The target is an FeS-binding protein, a small domain built of helices and a β-sheet. Its binding site runs from an exposed strand at the edge of the sheet, across a hydrophobic patch, to the neighbouring helices and loops.

Target sequence: MASLKVHITFPEEKIREPIIYQIGKDYKLITNIRRADVTEKTGWVDLELTGEPAEIERAVEDLKKKGVKVDPIERNIIE

Starting sequence of the 94-residue minibinder: QQEDFQEFIAEFVREAAEEAIEENPEYSEELKEKGFKIEPEEDEDDKNKVRVRLRFGGQRMEMNVTLKSEKQKDAARALLKQFIYSMFLNALRQ

The predicted pose of the binder on its target:
Amino acid sequence: MASLKVHITFPEEKIREPIIYQIGKDYKLITNIRRADVTEKTGWVDLELTGEPAEIERAVEDLKKKGVKVDPIERNIIE
Amino acid sequence: QQEDFQEFIAEFVREAAEEAIEENPEYSEELKEKGFKIEPEEDEDDKNKVRVRLRFGGQRMEMNVTLKSEKQKDAARALLKQFIYSMFLNALRQ
Repeated sequence: MASLKVHITFPEEKIREPIIYQIGKDYKLITNIRRADVTEKTGWVDLELTGEPAEIERAVEDLKKKGVKVDPIERNIIE
Repeated sequence: QQEDFQEFIAEFVREAAEEAIEENPEYSEELKEKGFKIEPEEDEDDKNKVRVRLRFGGQRMEMNVTLKSEKQKDAARALLKQFIYSMFLNALRQ
């Protein structure tokens, strides 16, 4: 089990797609949103992904492929 | 104008949350019982911004909602609702 905190920025063309919700449904991870910012043109979230390291890696790659900017904040090993 | 528009944003956030609950009825009774709570607060410095604290069970989310006009609220609604949906999903997974 591991935890990865990422800062995700939504470009204007992606603010209408439920990308974070899709990740939560498609992967065996806890997708905790701690803080968010919402505007009519953009948004960001500080997202914590908790689960198996391989699942986290797959979700991060999927986020990038879906067109959002993903910046790592912090990685922790959960015993 | 300032009070009116920030009040519009706060009400918009409440409406978006209610829509999220109604669209996902499997969460609604448990969410009410576990204490889903929305606390919007007007930003003293930015008349176009409202700070929102959301709580559900043991989860907490802090969110800023900033709108330039009423015409562009649909995009903000989509972001708001997906963040709220994600909070609901996490609560069920515990």

The binder's third strand pairs with the target's edge strand through backbone hydrogen bonds to Arg34, Ala36 and Val38, while its third helix covers the patch. All structures and outcomes here are computed predictions, not measurements. Each mutant is built on and compared with the reference, the best design so far. Edits are always in the binder, and target residues are marked as such.

We begin with S86A/N90T, in the third helix. Ser86 hydrogen-bonds to the backbone of target Tyr21, and Asn90 to both backbone and side chain of target Thr31. With S86A/N90T, predicted binding improves, and this becomes the reference. Ala86 rests against target Ile20, while Thr90 keeps the backbone bond. A small nonpolar group plausibly suits the isoleucine, though the edits are not tested separately.

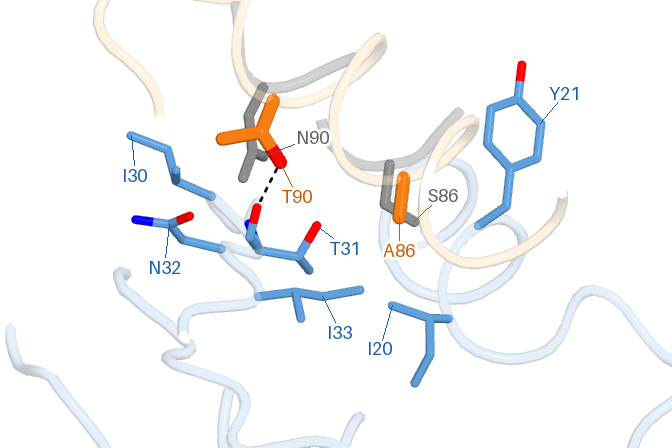
S86A and N90T near target Ile20, Tyr21 and Thr31, with old side chains gray, new ones orange and target residues blue. The close-ups each come from a single predicted structure, whose polar contacts are dashed; some don't hold up in repeat predictions, and the text doesn't count them.

Next is F8L/A75L. Phe8, in the first helix, has no stable target contact; Ala75, in the third, touches target Ile15. Under this mutant, interaction with the target is predicted to be strongly disfavoured, so the reference stays. Leu75 still meets target Ile15, but Thr66 loses its strand pairing with target Val38. Shrinking Phe8 may disturb the binder's own packing.

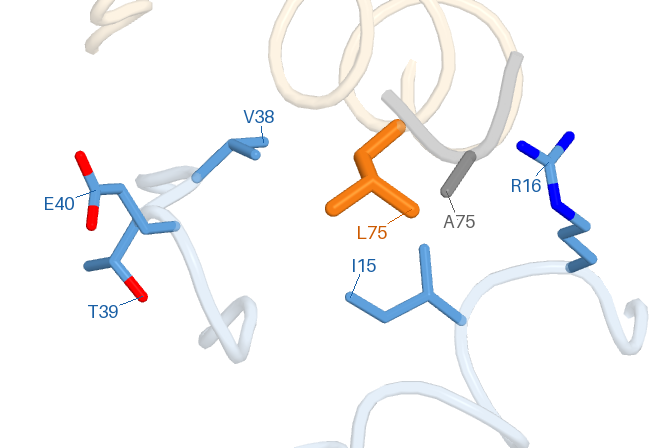
A75L beside target Ile15, Arg16 and Glu40.

A75L/L79F/F83I alters three successive helical turns. Ala75 touches target Ile15; Leu79 meets target Phe10, Ile15, Val38 and Thr42; Phe83 meets target Phe10, Ile33, Ala36, Val38 and Val45. Here is the call: predicted binding is up, and all three edits enter the reference. Leu75 spans target Glu12, Ile15 and Arg16, Phe79 extends to target Gly43 and Trp44, and Ile83 retains target Ile33 and Val45. Moving the aromatic ring one turn probably fits the patch better. Leu75 is evidently acceptable in this setting, which casts suspicion on F8L earlier.

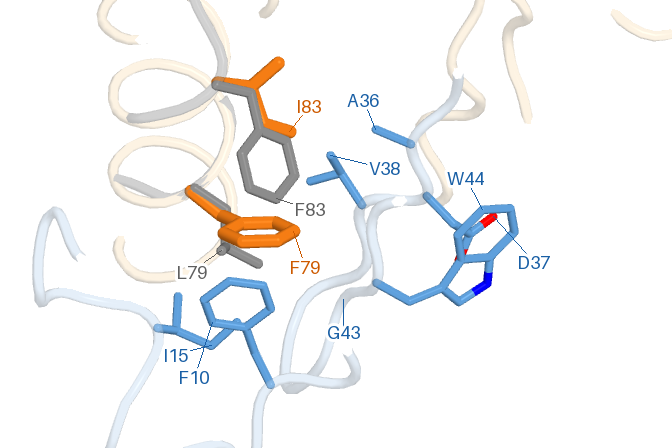
L79F and F83I among target Phe10, Ile15, Val38, Gly43 and Trp44.

In Y27F/M63V, the original Tyr27 of the second helix hydrogen-bonds to target Tyr21, and Met63 of the pairing strand touches target Ala36. Swapped into the reference, these edits severely impair modelled binding and are discarded. Phe27 lacks the hydroxyl and loses its contact, while Val63 still reaches target Ala36. The missing bond or the smaller side chain could be responsible.

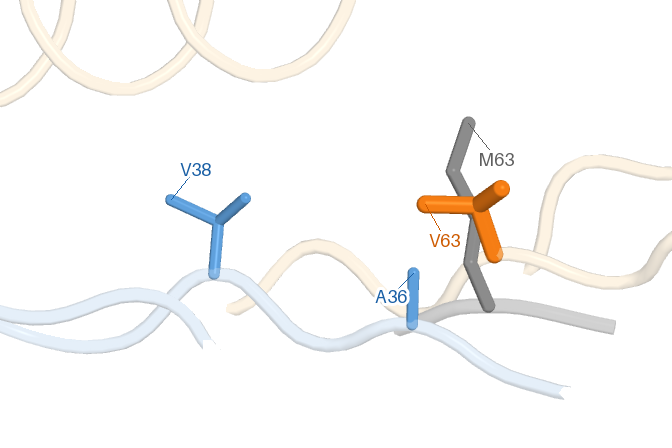
M63V beside target Ala36 and Val38.

Now consider A78K/Y85F, in the third helix. Ala78 lies against target Arg16, and Tyr85 against target Tyr21. This mutant is one to drop: it is predicted to bind much worse. Both contacts persist, but Lys78 brings a positive charge beside an arginine, which may be repulsive. The loss of the Tyr85 hydroxyl could also matter.

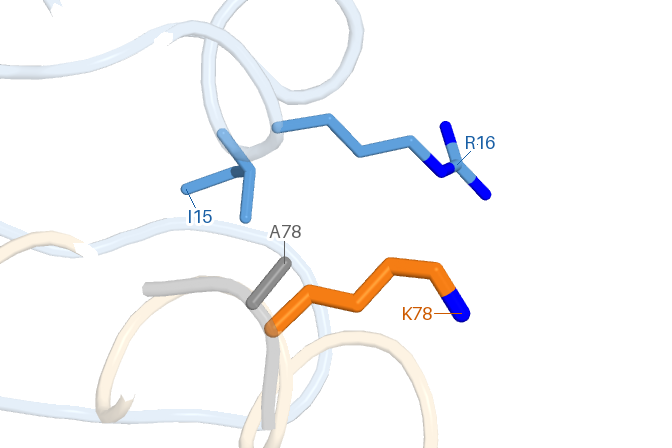
A78K beside target Ile15 and Arg16.

N24H/S28R changes a loop residue and a second-helix residue, neither in lasting contact with the target. With N24H/S28R, predicted binding weakens sharply, and the reference stands. His24 only grazes target Tyr21, and Arg28 finds no partner. The contacts do not explain so large a loss.

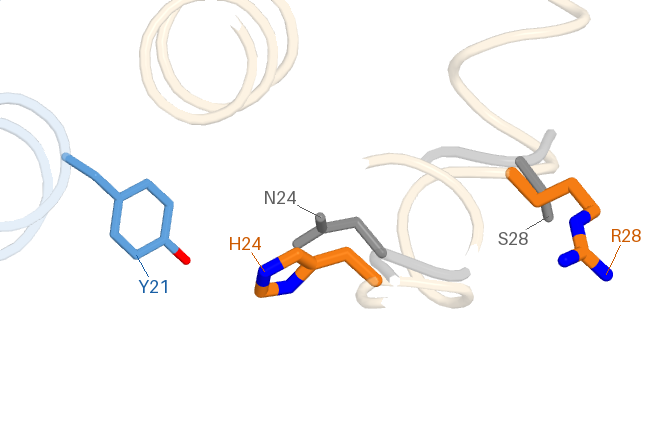
N24H and S28R, shown with target Tyr21.

L75I/Y85V replaces Leu75, which spans target Glu12, Ile15 and Arg16, and Tyr85, which meets target Tyr21. Under this mutant, the modelled interaction is strongly disfavoured, and neither edit is kept. Ile75 trades target Arg16 for Glu40, and Val85 still touches target Tyr21. Both new residues are β-branched, which may destabilise the helix, and valine offers less surface than a ring.

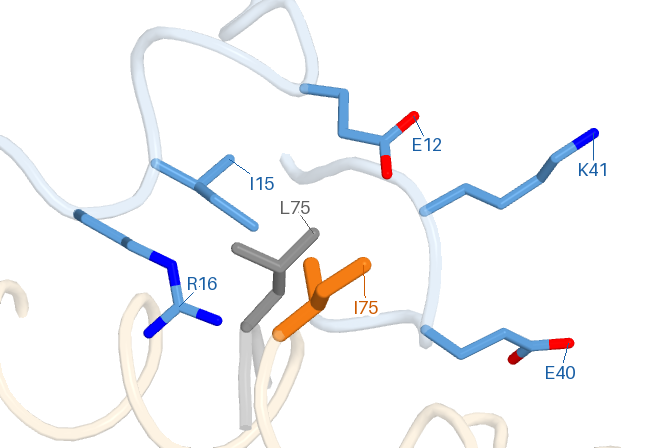
L75I among target Glu12, Ile15, Arg16 and Glu40.

In V65L/S69G, strand residue Val65 starts out brushing target Val38, while loop residue Ser69 has no persistent contact. The call here: predicted binding is down, so the reference is unchanged. Leu65 gets no better hold on target Val38, and Lys68 loses its packing against target Glu40. Glycine may loosen the loop.

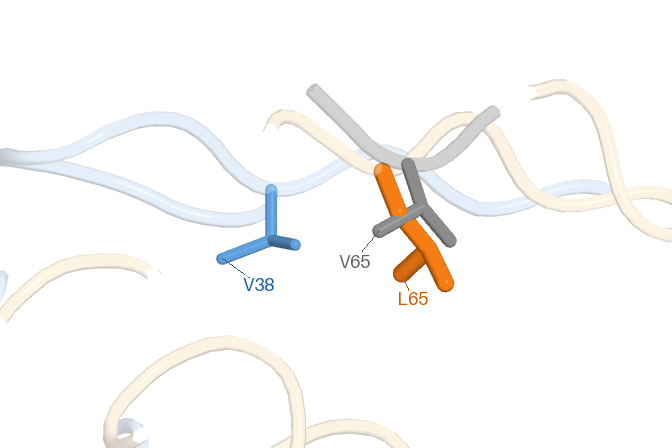
V65L beside target Val38.

A10E/Q82N comes next. Ala10, in the first helix, is away from the interface. Gln82 hydrogen-bonds to the backbone of target Ile15, Glu17, Ile19 and Ile20, and leans on target Pro18. Placed in the reference, the edits impair predicted binding and are set aside. Asn82 bonds instead to the backbone of target Arg16 and Glu17, and Glu10 makes no contact. Asparagine may be too short to sit well against this loop.

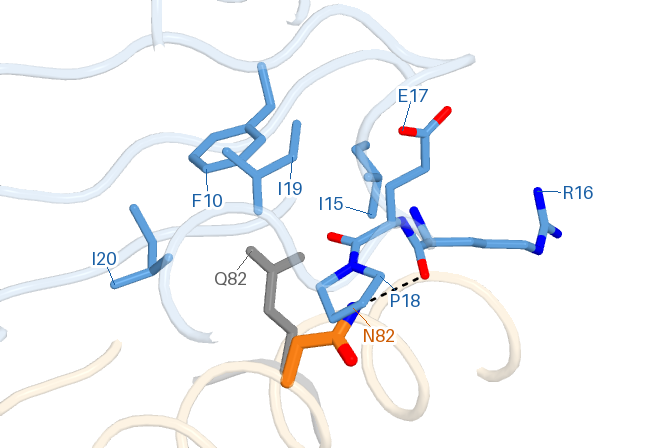
Q82N beside the target stretch from Ile15 to Ile20.

Take N64D/D74H. Asn64 pairs through its backbone with target Ala36 and Val38; Asp74, in the third helix, skims target Arg16. This mutant is dropped, with far poorer predicted binding. Asp64 keeps the pairing but sits near target Asp37, suggesting charge repulsion. His74 also removes a negative charge near target Arg16.

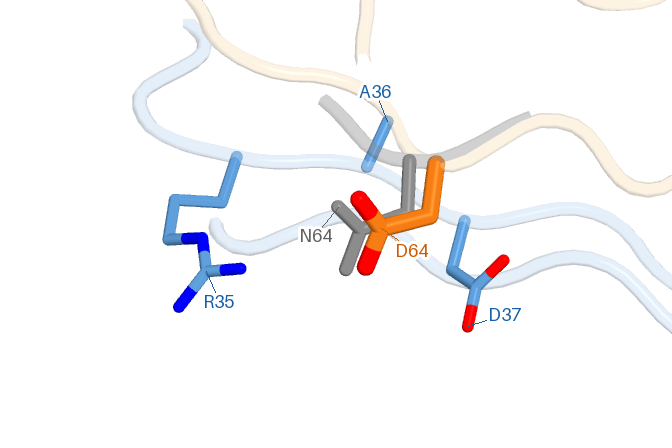
N64D beside target Arg35, Ala36 and Asp37.

L67G/R93V alters both ends of the interface. Leu67, in a loop, lies against target Glu40, and Arg93, at the end of the third helix, hydrogen-bonds to the backbone of target Gly24 and Leu29. With L67G/R93V, computed binding weakens, and we keep the reference. Neither replacement holds a contact. Glycine has no side chain to pack and valine's cannot donate hydrogen bonds, so both may contribute.

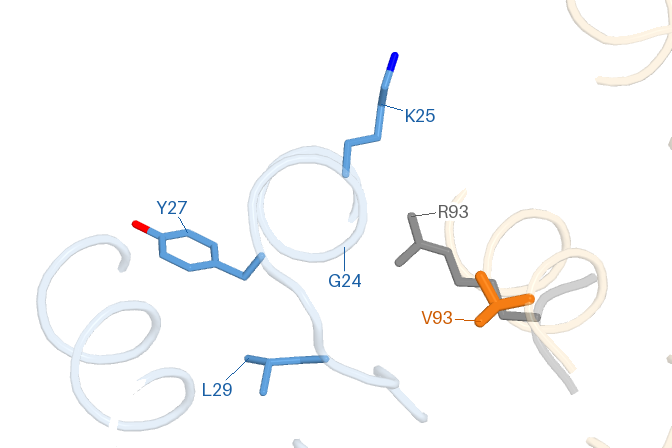
R93V near target Gly24, Lys25, Tyr27 and Leu29.

In T66Q/Y85L, Thr66 initially pairs with the backbone of target Val38, and Tyr85 meets target Tyr21. Under this mutant, interaction is predicted to be disfavoured, and the edits are not retained. Gln66 loses the pairing, while Leu85 keeps its contact. Threonine favours strand conformations, so replacing it may fray the strand's end.

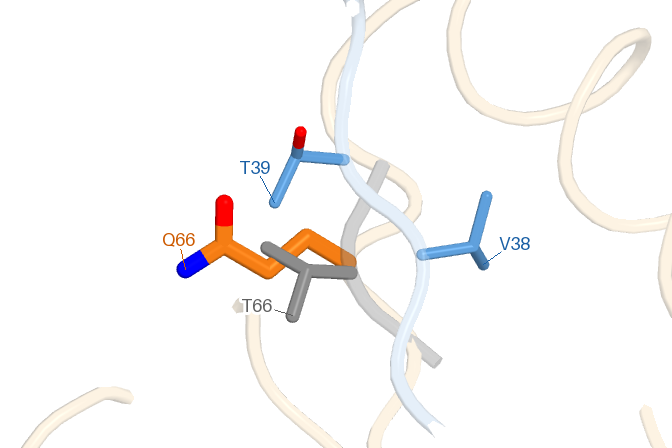
T66Q beside target Val38 and Thr39.

M63I/K68R involves Met63, against target Ala36, and Lys68, which lies along target Glu40 and bonds to it through the backbone. Here the call is that predicted binding is about flat, leaving the reference in place. Both replacements preserve those contacts, as one might expect when size and character are similar. The hydrogen bond from Gln59 to target Asn32 disappears, so its loss is a poor explanation for setbacks elsewhere.

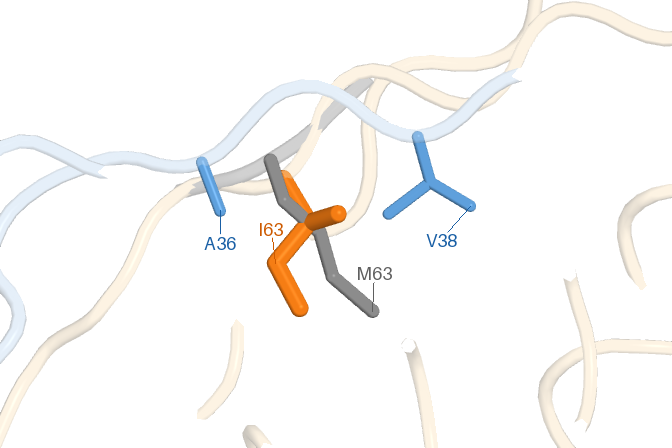
M63I beside target Ala36 and Val38.

L67R/D74Q revisits Leu67, against target Glu40, and Asp74, just within reach of target Arg16. Swapped into the reference, the pair greatly impairs modelled binding and is rejected. Arg67 forms no salt bridge with the glutamate, Gln74 remains marginal, and Thr66 loses its pairing. Leucine may help seat the loop, and the lost negative charge may again matter.

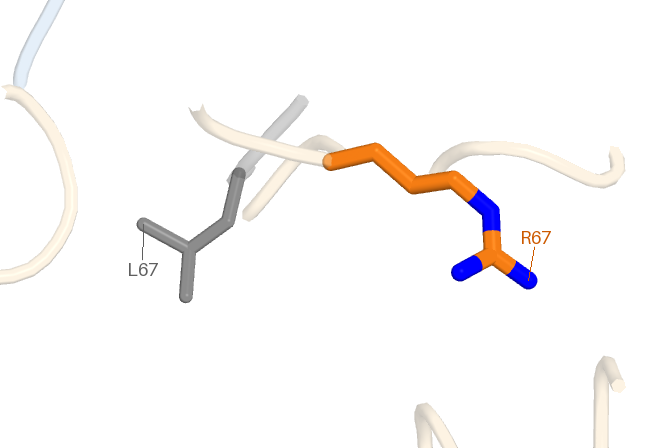
L67R, with the old binder laid onto the new pose and no target residue close enough to draw.

In Q72G/Q82R, loop residue Gln72 begins by grazing target Glu40, while Gln82 bonds to the target backbone between Ile15 and Ile20. This mutant is a keeper: it is predicted to bind better and becomes the reference. Arg82 bonds to the backbone of target Arg16 and lies along target Glu17 and Pro18; Gly72 stays peripheral. A long, positive side chain may suit this glutamate-bearing loop, though glycine could also help by easing the binder's turn.

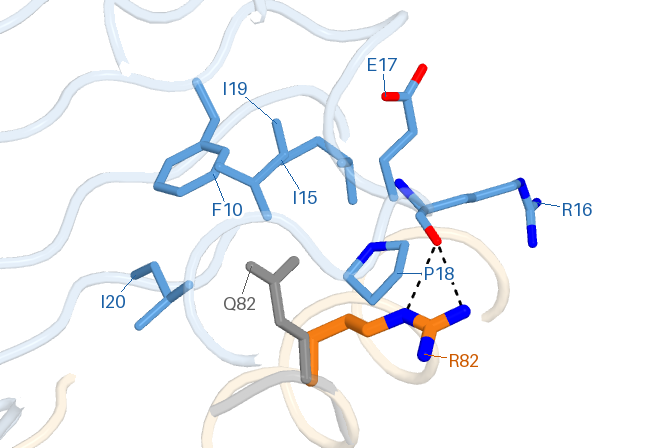
Q82R beside target Arg16, Glu17 and Pro18.

M63V/R93N replaces Met63, now touching target Ala36 and Val38, and Arg93, bonded to the backbone of target Gly24 and Leu29. With M63V/R93N, predicted binding weakens greatly, so the reference holds. Val63 reaches only target Ala36, and Asn93 has no stable contact. Both are probably too short. Since isoleucine is tolerated at 63, size seems a likelier problem there than branching.

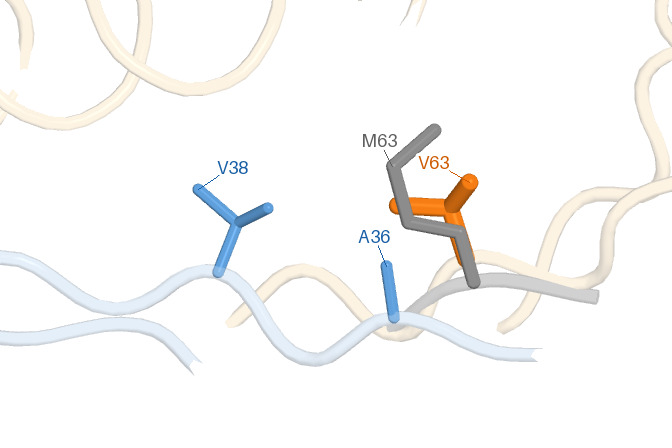
M63V near target Ala36 and Val38.

The best design overall carries Q72G/A75L/L79F/Q82R/F83I/S86A/N90T. It is predicted to bind far better than the start, with a confidently modelled interface.

Final sequence: QQEDFQEFIAEFVREAAEEAIEENPEYSEELKEKGFKIEPEEDEDDKNKVRVRLRFGGQRMEMNVTLKSEKGKDLARAFLKRIIYAMFLTALRQ

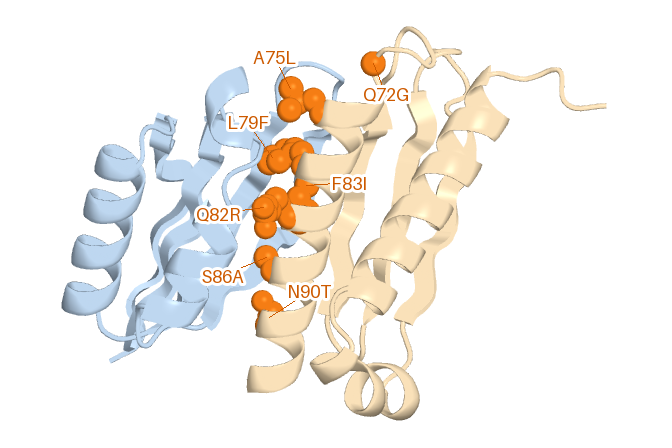
The whole final complex, with the target pale blue, the binder pale orange and side chains that differ from the start as orange spheres.

What does this target want? Because edits come in groups, individual preferences remain inferences. The predictions favour a binder strand paired through Glu62, Asn64 and Thr66 with target Arg34, Ala36 and Val38, with methionine or isoleucine at 63 and leucine following at 67. They favour a nonpolar helix face: leucine at 75 over target Ile15, an aromatic ring at 79 by target Phe10, isoleucine at 83 against target Ile33 and Val45, and a small residue at 86 by target Ile20.

Around that core, they favour long arginines at 82 and 93 reaching the target backbone, threonine at 90 bonding to target Thr31, and tyrosines at 27 and 85 meeting target Tyr21. They argue against negative charge beside target Asp37, lysine at 78 or loss of Asp74 near target Arg16, and shorter side chains at 63, 82 and 93. They also counsel caution with positions that make no target contact, since these may support the binder's fold.